# Side-chain preferences at a nanobody interface with a cupin domain

Target, an (S)-ureidoglycine aminohydrolase cupin domain-containing protein: MTTPNFLSVDTDSVEPEAGAPAPDRLISGDPKFRTWNVEERDGGLYAGIWESTPGKWRIVYDEWEFCHILSGVSVISEDGGEARTVRAGDSFVLRPGFKGSWEVLETTRKEYVIKL

Starting nanobody (VHH): QVQLQESGGGLVQPGGSLRLSCAASGFTVSDAYMSWVRQAPGEGREWVSYIAAGTDSTYYADSVKGRFTIARDNVKNTLYLLMDSLKSDDTAVYYCARLKDDSYSHIFLPGKYVWGQGTQVTVSS

In silico complex, binder last:
């Protein structure tokens, strides 16, 4: 069986995986996560859609992530660095070694590509 | 080599109880972020509970709070999920998972975890 060579990235093709930050990572609020891992390839390659309700939690990345914000408002802060507000239409990369926080002010949905 | 092996699943009536076990080898269970994740037929995976490395800090999904308890036994090197007041909605395959490193990602990335093979829990009258 061969995998099709065109793959749409949307919320209709897979069931979302539900989660929340661990209490030891949670800073404020009661955020609830949904993840649609639409593409998952050998070697730690992911593409999909993620969503969170309002809250703030710590992130410590050892992955590379491209983000494109579809909706909502979030603030991403790096330890020892600046806070950055991101909104629909914004694109950015979080590189391996990023340490900081993600705060959702308005329910945020993003597309992502991740390489572990 | 890190391995996880779940057991203790089965068929139980609503209101019943089960204890799931996850025997760990190749690492010390108290040194790792350990989780229980479940997947019902036709559903995505749900992060049910976890216990932080080196502490008693725990998380429970709203769907199981007050009914499920995560615990570890460092002598047996085993993680447990104690399930009380079981409902039909708890029917799922339950997986034990160990986070491979100390990174924190809000995106559920299965490749960041070592997984057991799962144990089936069926709640039906």
């Amino acid at each position: 069986m061969t995998t099709p060579n065109f793959l749409s990235v949307d919320t209709d093709s897979v069931e979302p995986e539900a989660g929340a930050p661990a209490p030891d990572r949670l800073i404020s609020g009661d955020p609830k996560f949904r993840t649609w891992n639409v593409e998952e390839r050998d070697g730690g390659l992911y593409a999909g859609i993620w969503e969170s309700t309002p809250g703030k939690w710590r992130i410590v990345y050892d992955e590379w992530e491209f983000c494109h914000i579809l909706s909502g408002v979030s603030v991403i802060s790096e330890d020892g660095g600046e806070a950055r507000t991101v909104r629909a239409g914004d694109s950015f990369v979080l590189r391996p070694g990023f340490k900081g926080s993600w705060e959702v002010l308005e329910t945020t949905r993003k597309e992502y590509v991740i390489k572990l | 080599q890190v391995q996880l092996q779940e057991s203790g699943g089965g068929l139980v009536q609503p209101g019943g109880s089960l204890r799931l076990s996850c025997a760990a080898s190749g690492f010390t269970v108290s040194d790792a972020y350990m989780s229980w994740v479940r997947q019902a037929p036709g559903e995505g995976r749900e992060w049910v509970s976890y216990i932080a490395a080196g502490t008693d800090s725990t998380y429970y999904a709203d769907s199981v709070k007050g009914r499920f308890t995560i615990a570890r036994d460092n002598v047996k090197n085993t993680l447990y999920l104690l399930m009380d007041s079981l409902k039909s909605d708890d029917t799922a395959v339950y997986y034990c998972a160990r986070l491979k490193d100390d990174s924190y990602s809000h995106i559920f990335l299965p490749g960041k975890y070592v997984w057991g093979q799962g144990t089936q829990v069926t709640v039906s009258s």

The binder's CDR3 lay across the target's strands, with H106 and I107 against a largely aromatic patch that included target F33, W50, W57 and Y112. Target E40, D62 and E63 formed an acidic rim, while the target segment from E17 to D24 met the binder's framework, CDR1 and CDR2.

All structures and outcomes described here are computed predictions, plausible but unverified by measurement. Residues are numbered sequentially along each chain, without an antibody scheme. Each round began from the best design so far, termed the parent sequence.

## CDR2 and the flanks of CDR3

In round 1, the predicted effect of Y50->R/Y104->L on binding was neutral. Binder R50 lost the tyrosine's contact with target A22 and P23. Binder L104 gave up packing against target R25 and I59 and a backbone hydrogen bond to V60, but reached A22 and hydrogen-bonded to R25, perhaps in compensation. Neither replacement was kept.

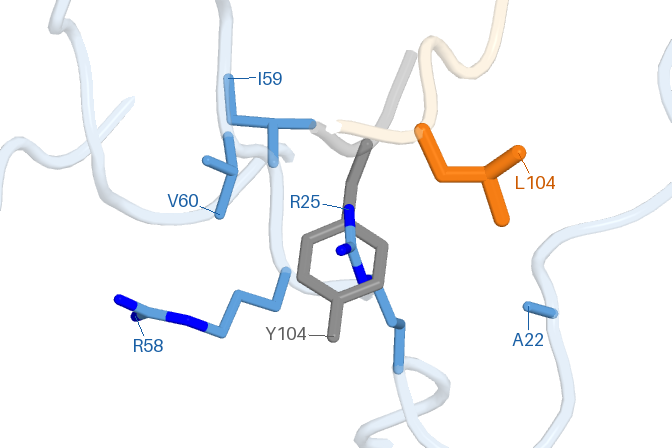
Y104->L is shown with the old side chain in gray, the new one in orange, and target A22, R25, R58, I59 and V60 in blue. Throughout, dashed lines are the polar contacts of just the one model drawn; the text goes by what most predictions agree on, which may be fewer bonds.

Swapping in Y50->F in round 2 left an equally good predicted binder, and the parent sequence stood. Phenylalanine covered target A22 and P23 as tyrosine had, suggesting that the hydroxyl added little in this background.

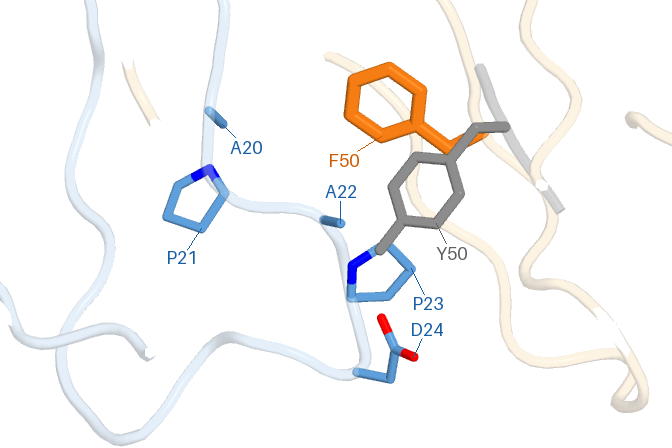
Y50->F is shown beside target residues A20 to D24.

Against the parent sequence, P110->R in round 3 won on predicted binding by a large margin and was carried forward. Proline had rested against target Y46, whereas arginine only grazed Y46 and E40, and binder W47 gained a hydrogen bond to target E17. These contacts did not explain so large a gain. Removing the rigid proline may have let CDR3 settle, with a polar side chain facing the acidic rim.

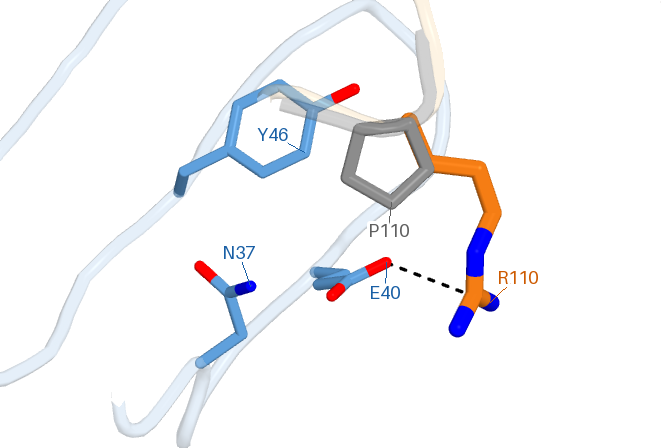
P110->R is shown with target N37, E40 and Y46.

In the S57->L variant of round 4, modelled recognition of the target was unchanged, and serine was retained. This CDR2 serine had only brushed target P23 and D24. Leucine lay against D24, but a hydrophobic contact with an acidic loop residue probably offered little.

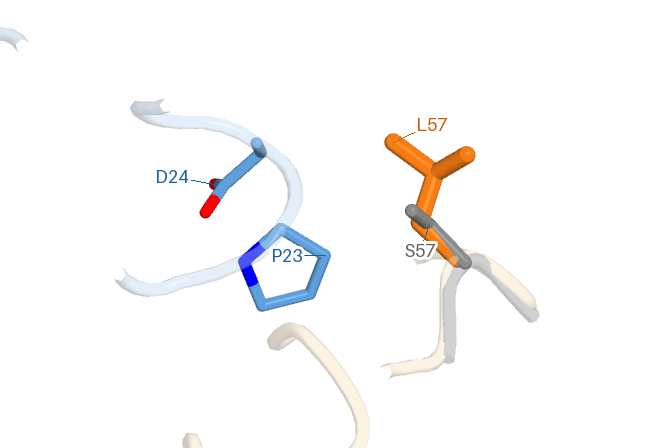
S57->L is shown with target P23 and D24.

The S105->V form in round 5 was predicted to perform on a par with the parent sequence and was set aside. Lacking a hydroxyl, valine lost the hydrogen bond to target E63 and found no lasting partner, so that bond appeared dispensable.

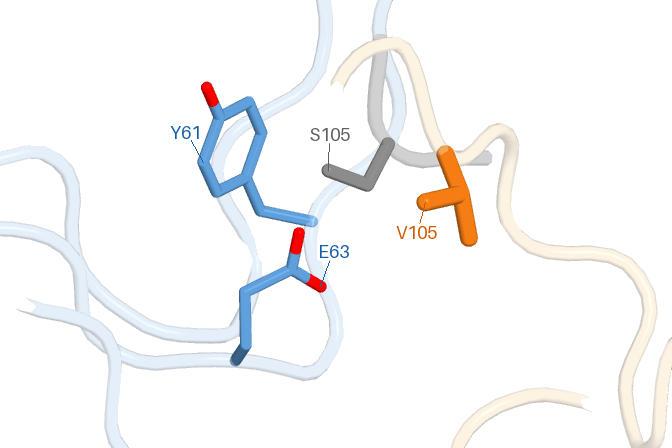
S105->V is shown near target Y61 and E63.

## The CDR3 core and binder position 59

Round 6 introduced D102->E/I107->V, with a neutral computed effect on binding, and neither was retained. The hydrogen bond from binder position 102 to target R25 involved the backbone and survived the longer side chain. Valine touched target W50, Y112 and I114 as isoleucine had, suggesting that a slightly smaller aliphatic group sufficed.

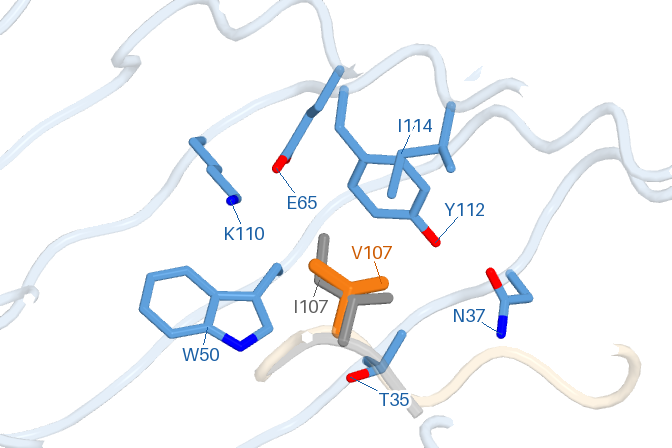
I107->V is shown among target residues including W50, K110, Y112 and I114.

Introducing Y59->V in round 7 gave a weaker predicted binder, which was discarded. The CDR2 tyrosine had spanned target A20 and P23, but valine reached only P23, and the hydrogen bond from binder W47 to target E17 disappeared. The ring's reach probably helped hold this target segment in place.

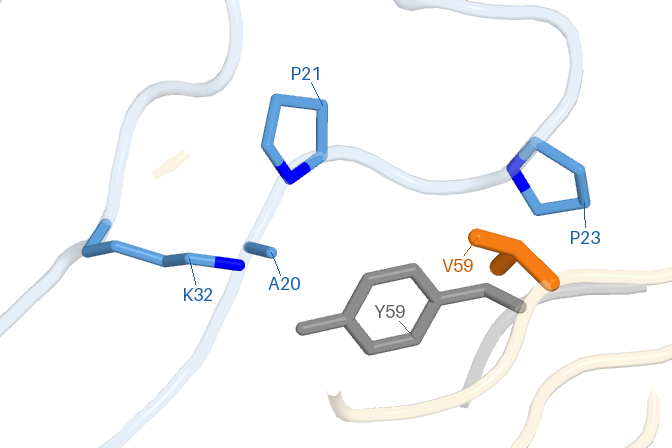
Y59->V is shown with target A20, P21, P23 and K32.

In round 8, Y104->S/K112->R tied with the parent sequence on predicted binding and was not adopted. Serine lost the ring's contact with target I59, but kept the backbone pairing with V60 and added hydrogen bonds to R25, R58 and V60. Arginine preserved the lysine's salt bridges to target D62 and E63. Polar contacts may therefore have offset the lost packing.

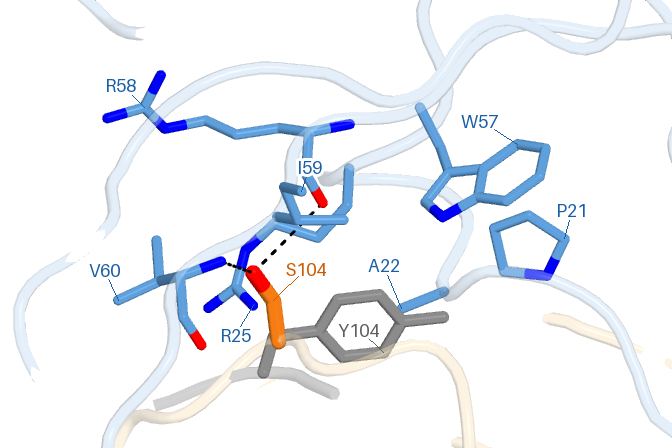
Y104->S is shown with target residues including R25, R58, I59 and V60.

In the R110->Y variant of round 9, predicted recognition was far poorer, and arginine stayed. Both side chains made only glancing contact with target E40 and Y46, so the contacts left the loss unexplained. Taken with the proline result, it suggested that ring-shaped side chains suited this position poorly.

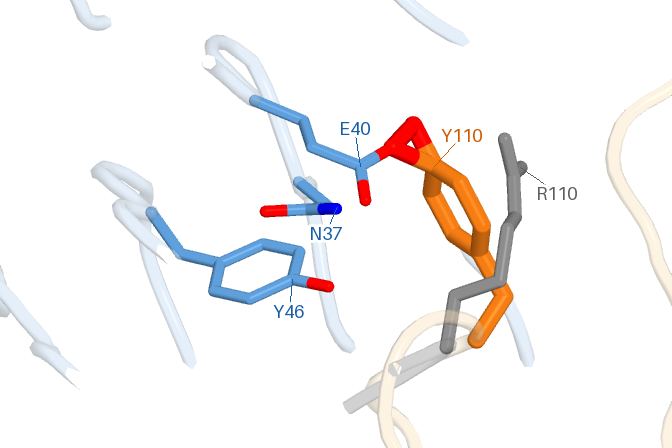
R110->Y is shown with target N37, E40 and Y46.

The S103->V/H106->D form in round 10 was computed to bind about as well as the parent sequence, which was retained. Valine lost a hydrogen bond to target D62 but lay against both V60 and D62. Aspartate kept the histidine's packing with target F33 and W57 and its hydrogen bonds to W50 and W57, while losing I59, W102 and K110. The surviving polar contacts may explain this tolerance.

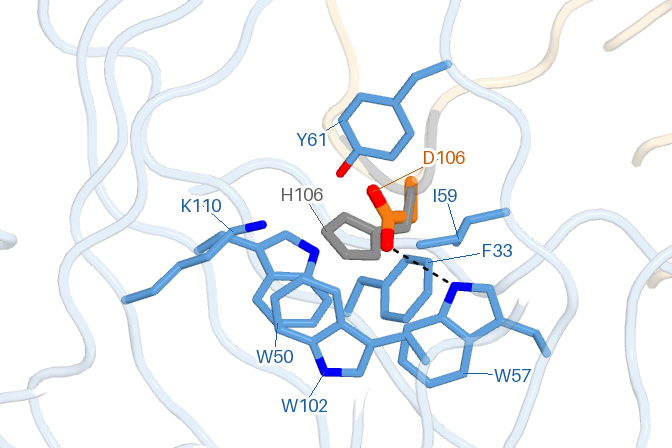
H106->D is shown among target residues including F33, W50, W57 and W102.

For Y59->I in round 11, the predicted effect on binding was strongly unfavorable, and tyrosine was kept. Like valine, isoleucine touched target P23 but not A20, and binder W47 again lost its bond to target E17. Binder Y50 also lost a hydrogen bond to the target A20 backbone. Neither beta-branched residue seemed able to stand in for the long, flat ring.

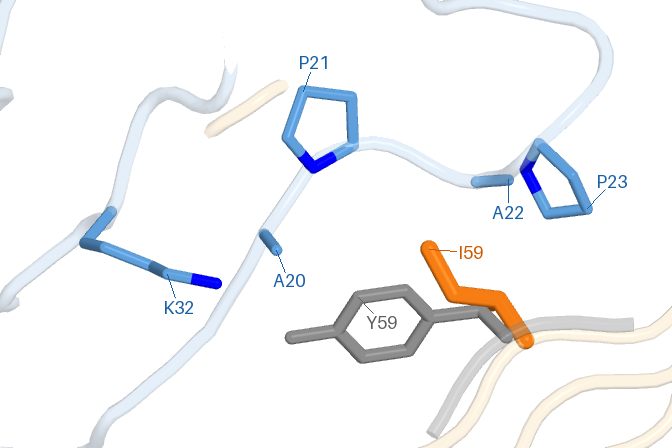
Y59->I is shown with target A20 to P23 and K32.

## The edges at target Y46 and D24

Swapping in S57->L/G111->D in round 12 produced a stronger predicted binder, which became the parent sequence. Leucine now covered target P23 and D24. Aspartate kept the glycine's backbone hydrogen bond to target Y46 and added a side-chain hydrogen bond and packing there. Because S57->L alone had been neutral, the gain probably came from binder D111, although the two may have cooperated.

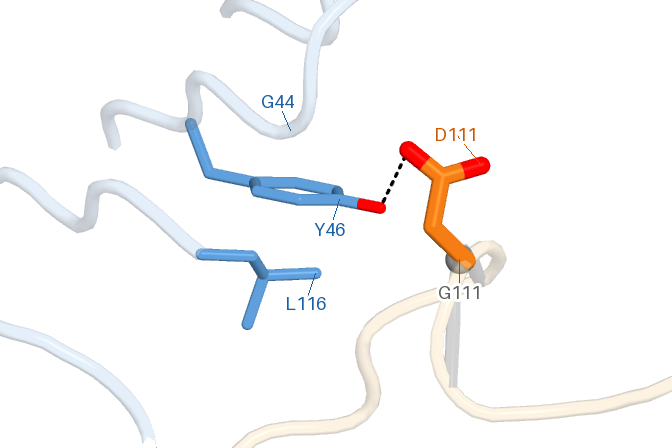
G111->D is shown with target G44, Y46 and L116.

Against this parent sequence, Y33->N in round 13 won on modelled binding and was carried forward. The CDR1 tyrosine had leaned on target A22, whereas asparagine hydrogen-bonded to target D24. Binder Y50 also gained packing against target A20 and P21. A small amide plausibly suited the carboxylate while leaving the neighbouring ring more room.

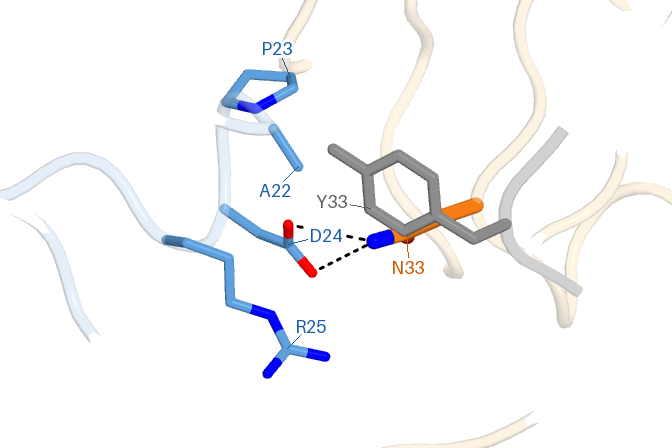
Y33->N is shown beside target A22 to R25.

## The aromatic patch and the periphery

In the I107->W variant of round 14, computed recognition was far poorer, and isoleucine remained. It had nestled among target W50, K110, Y112 and I114, whereas tryptophan lay against E17, A18, G19, F33 and T35. Binder N33 and W47 lost their hydrogen bonds to target D24 and E17. The indole was probably too large for the original site and shifted the binder.

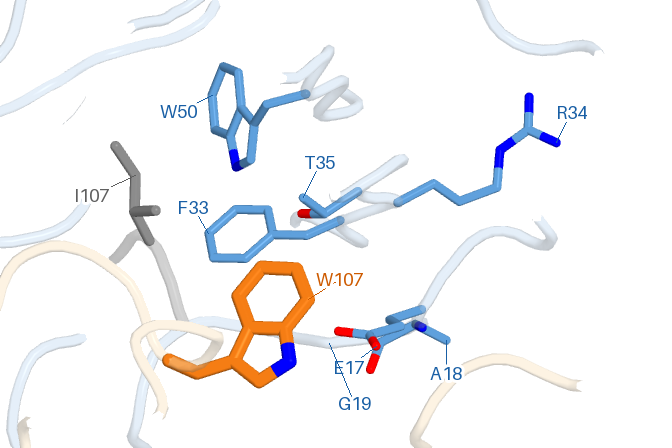
I107->W is shown with the old binder laid onto the new pose, near target E17 to G19, F33, T35 and W50.

The L57->K form in round 15 was predicted to match the parent sequence and was not kept. Lysine retained the contact with target P23 but lost that with D24, forming no salt bridge despite their opposite charges.

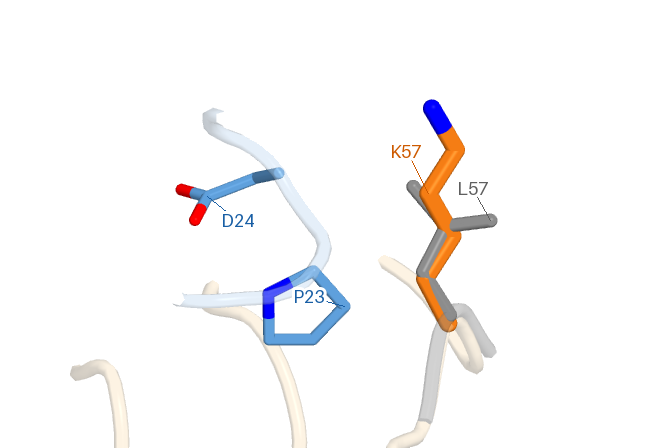
L57->K is shown with target P23 and D24.

In round 16, A52->S was neutral for predicted binding, and alanine stayed. Both small CDR2 residues sat against target D24, and the added hydroxyl found no hydrogen-bond partner on the target.

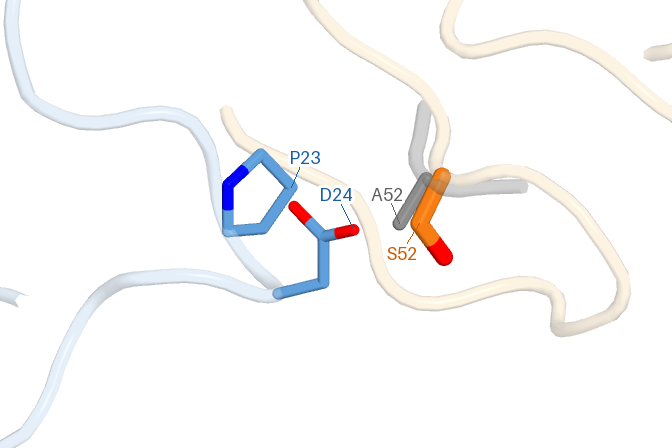
A52->S is shown with target P23 and D24.

Introducing H106->V/L109->M in round 17 left a far weaker predicted binder, which was discarded. Valine still touched target W50 and W57, but lost F33, I59 and W102 and the hydrogen bonds to W57 and K110. Methionine kept the leucine's contacts with target Y46 and I114 and added E63 and L116. The losses at binder position 106 offered a plausible cause, but neither replacement was tested alone.

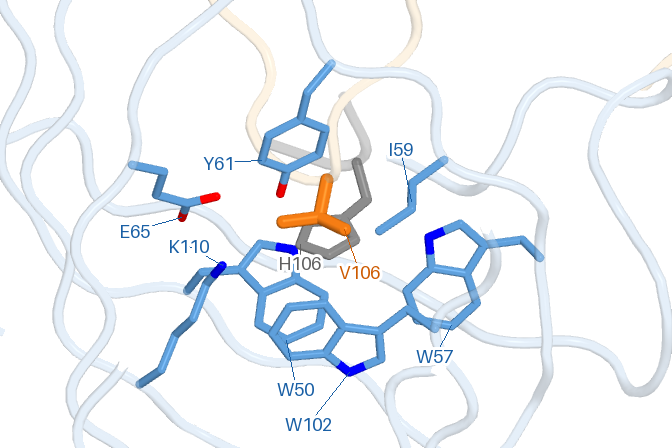
H106->V is shown among target residues including W50, W57, W102 and K110.

In round 18, R110->N tied with the parent sequence on predicted binding and was not adopted. In this background, arginine formed a salt bridge with target E40. Asparagine substituted a hydrogen bond and kept the backbone bond to target Y46, suggesting that polarity sufficed without positive charge.

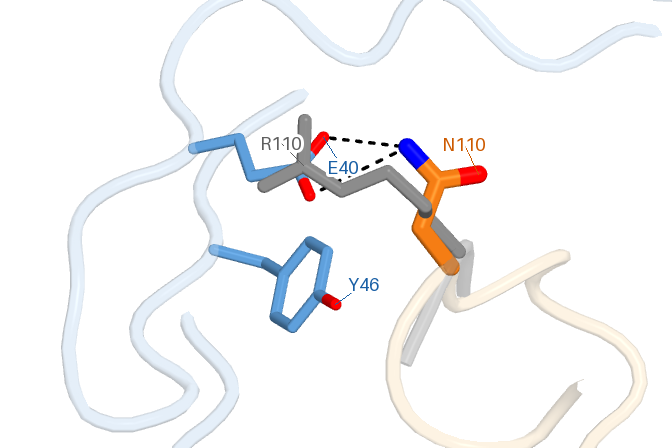
R110->N is shown with target E40 and Y46.

## The interface as a whole

The best design carried Y33->N/S57->L/P110->R/G111->D. It was predicted to bind far better than the starting nanobody, and its interface was modelled with confidence.

Final sequence: QVQLQESGGGLVQPGGSLRLSCAASGFTVSDANMSWVRQAPGEGREWVSYIAAGTDLTYYADSVKGRFTIARDNVKNTLYLLMDSLKSDDTAVYYCARLKDDSYSHIFLRDKYVWGQGTQVTVSS

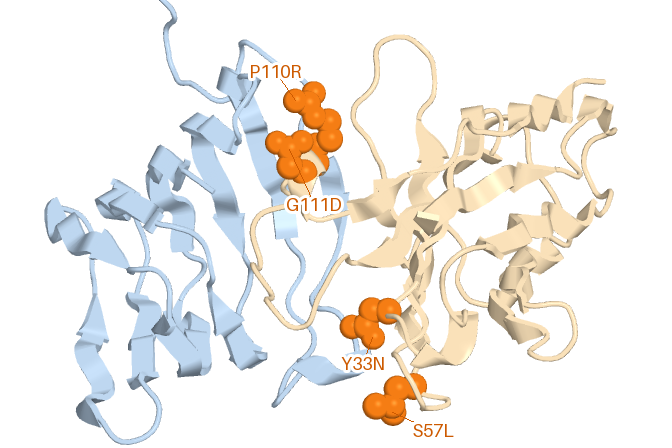
The final complex is shown with the target in pale blue, the binder in pale orange, and the side chains that differ from the start as orange spheres.

The predictions favored an interface centred on binder residues 106 to 112. Position 107 called for a compact aliphatic side chain, isoleucine or valine, against target W50, Y112 and I114. Histidine at binder position 106 combined aromatic packing with hydrogen bonds, and aspartate was tolerated there in a paired replacement. At the rim, the models favored arginine or asparagine at binder position 110 beside target E40, and probably aspartate at 111 against target Y46. Either lysine or arginine at binder position 112 paired with target D62 and E63.

Along the target's A20 to D24 loop, the predictions favored tyrosine at binder position 59 and asparagine at 33. Binder positions 50, 52, 57 and 102 to 105 tolerated the replacements tried. The choices to avoid in the binder were proline or tyrosine at 110, tryptophan at 107, valine or isoleucine at 59, and the H106->V/L109->M combination.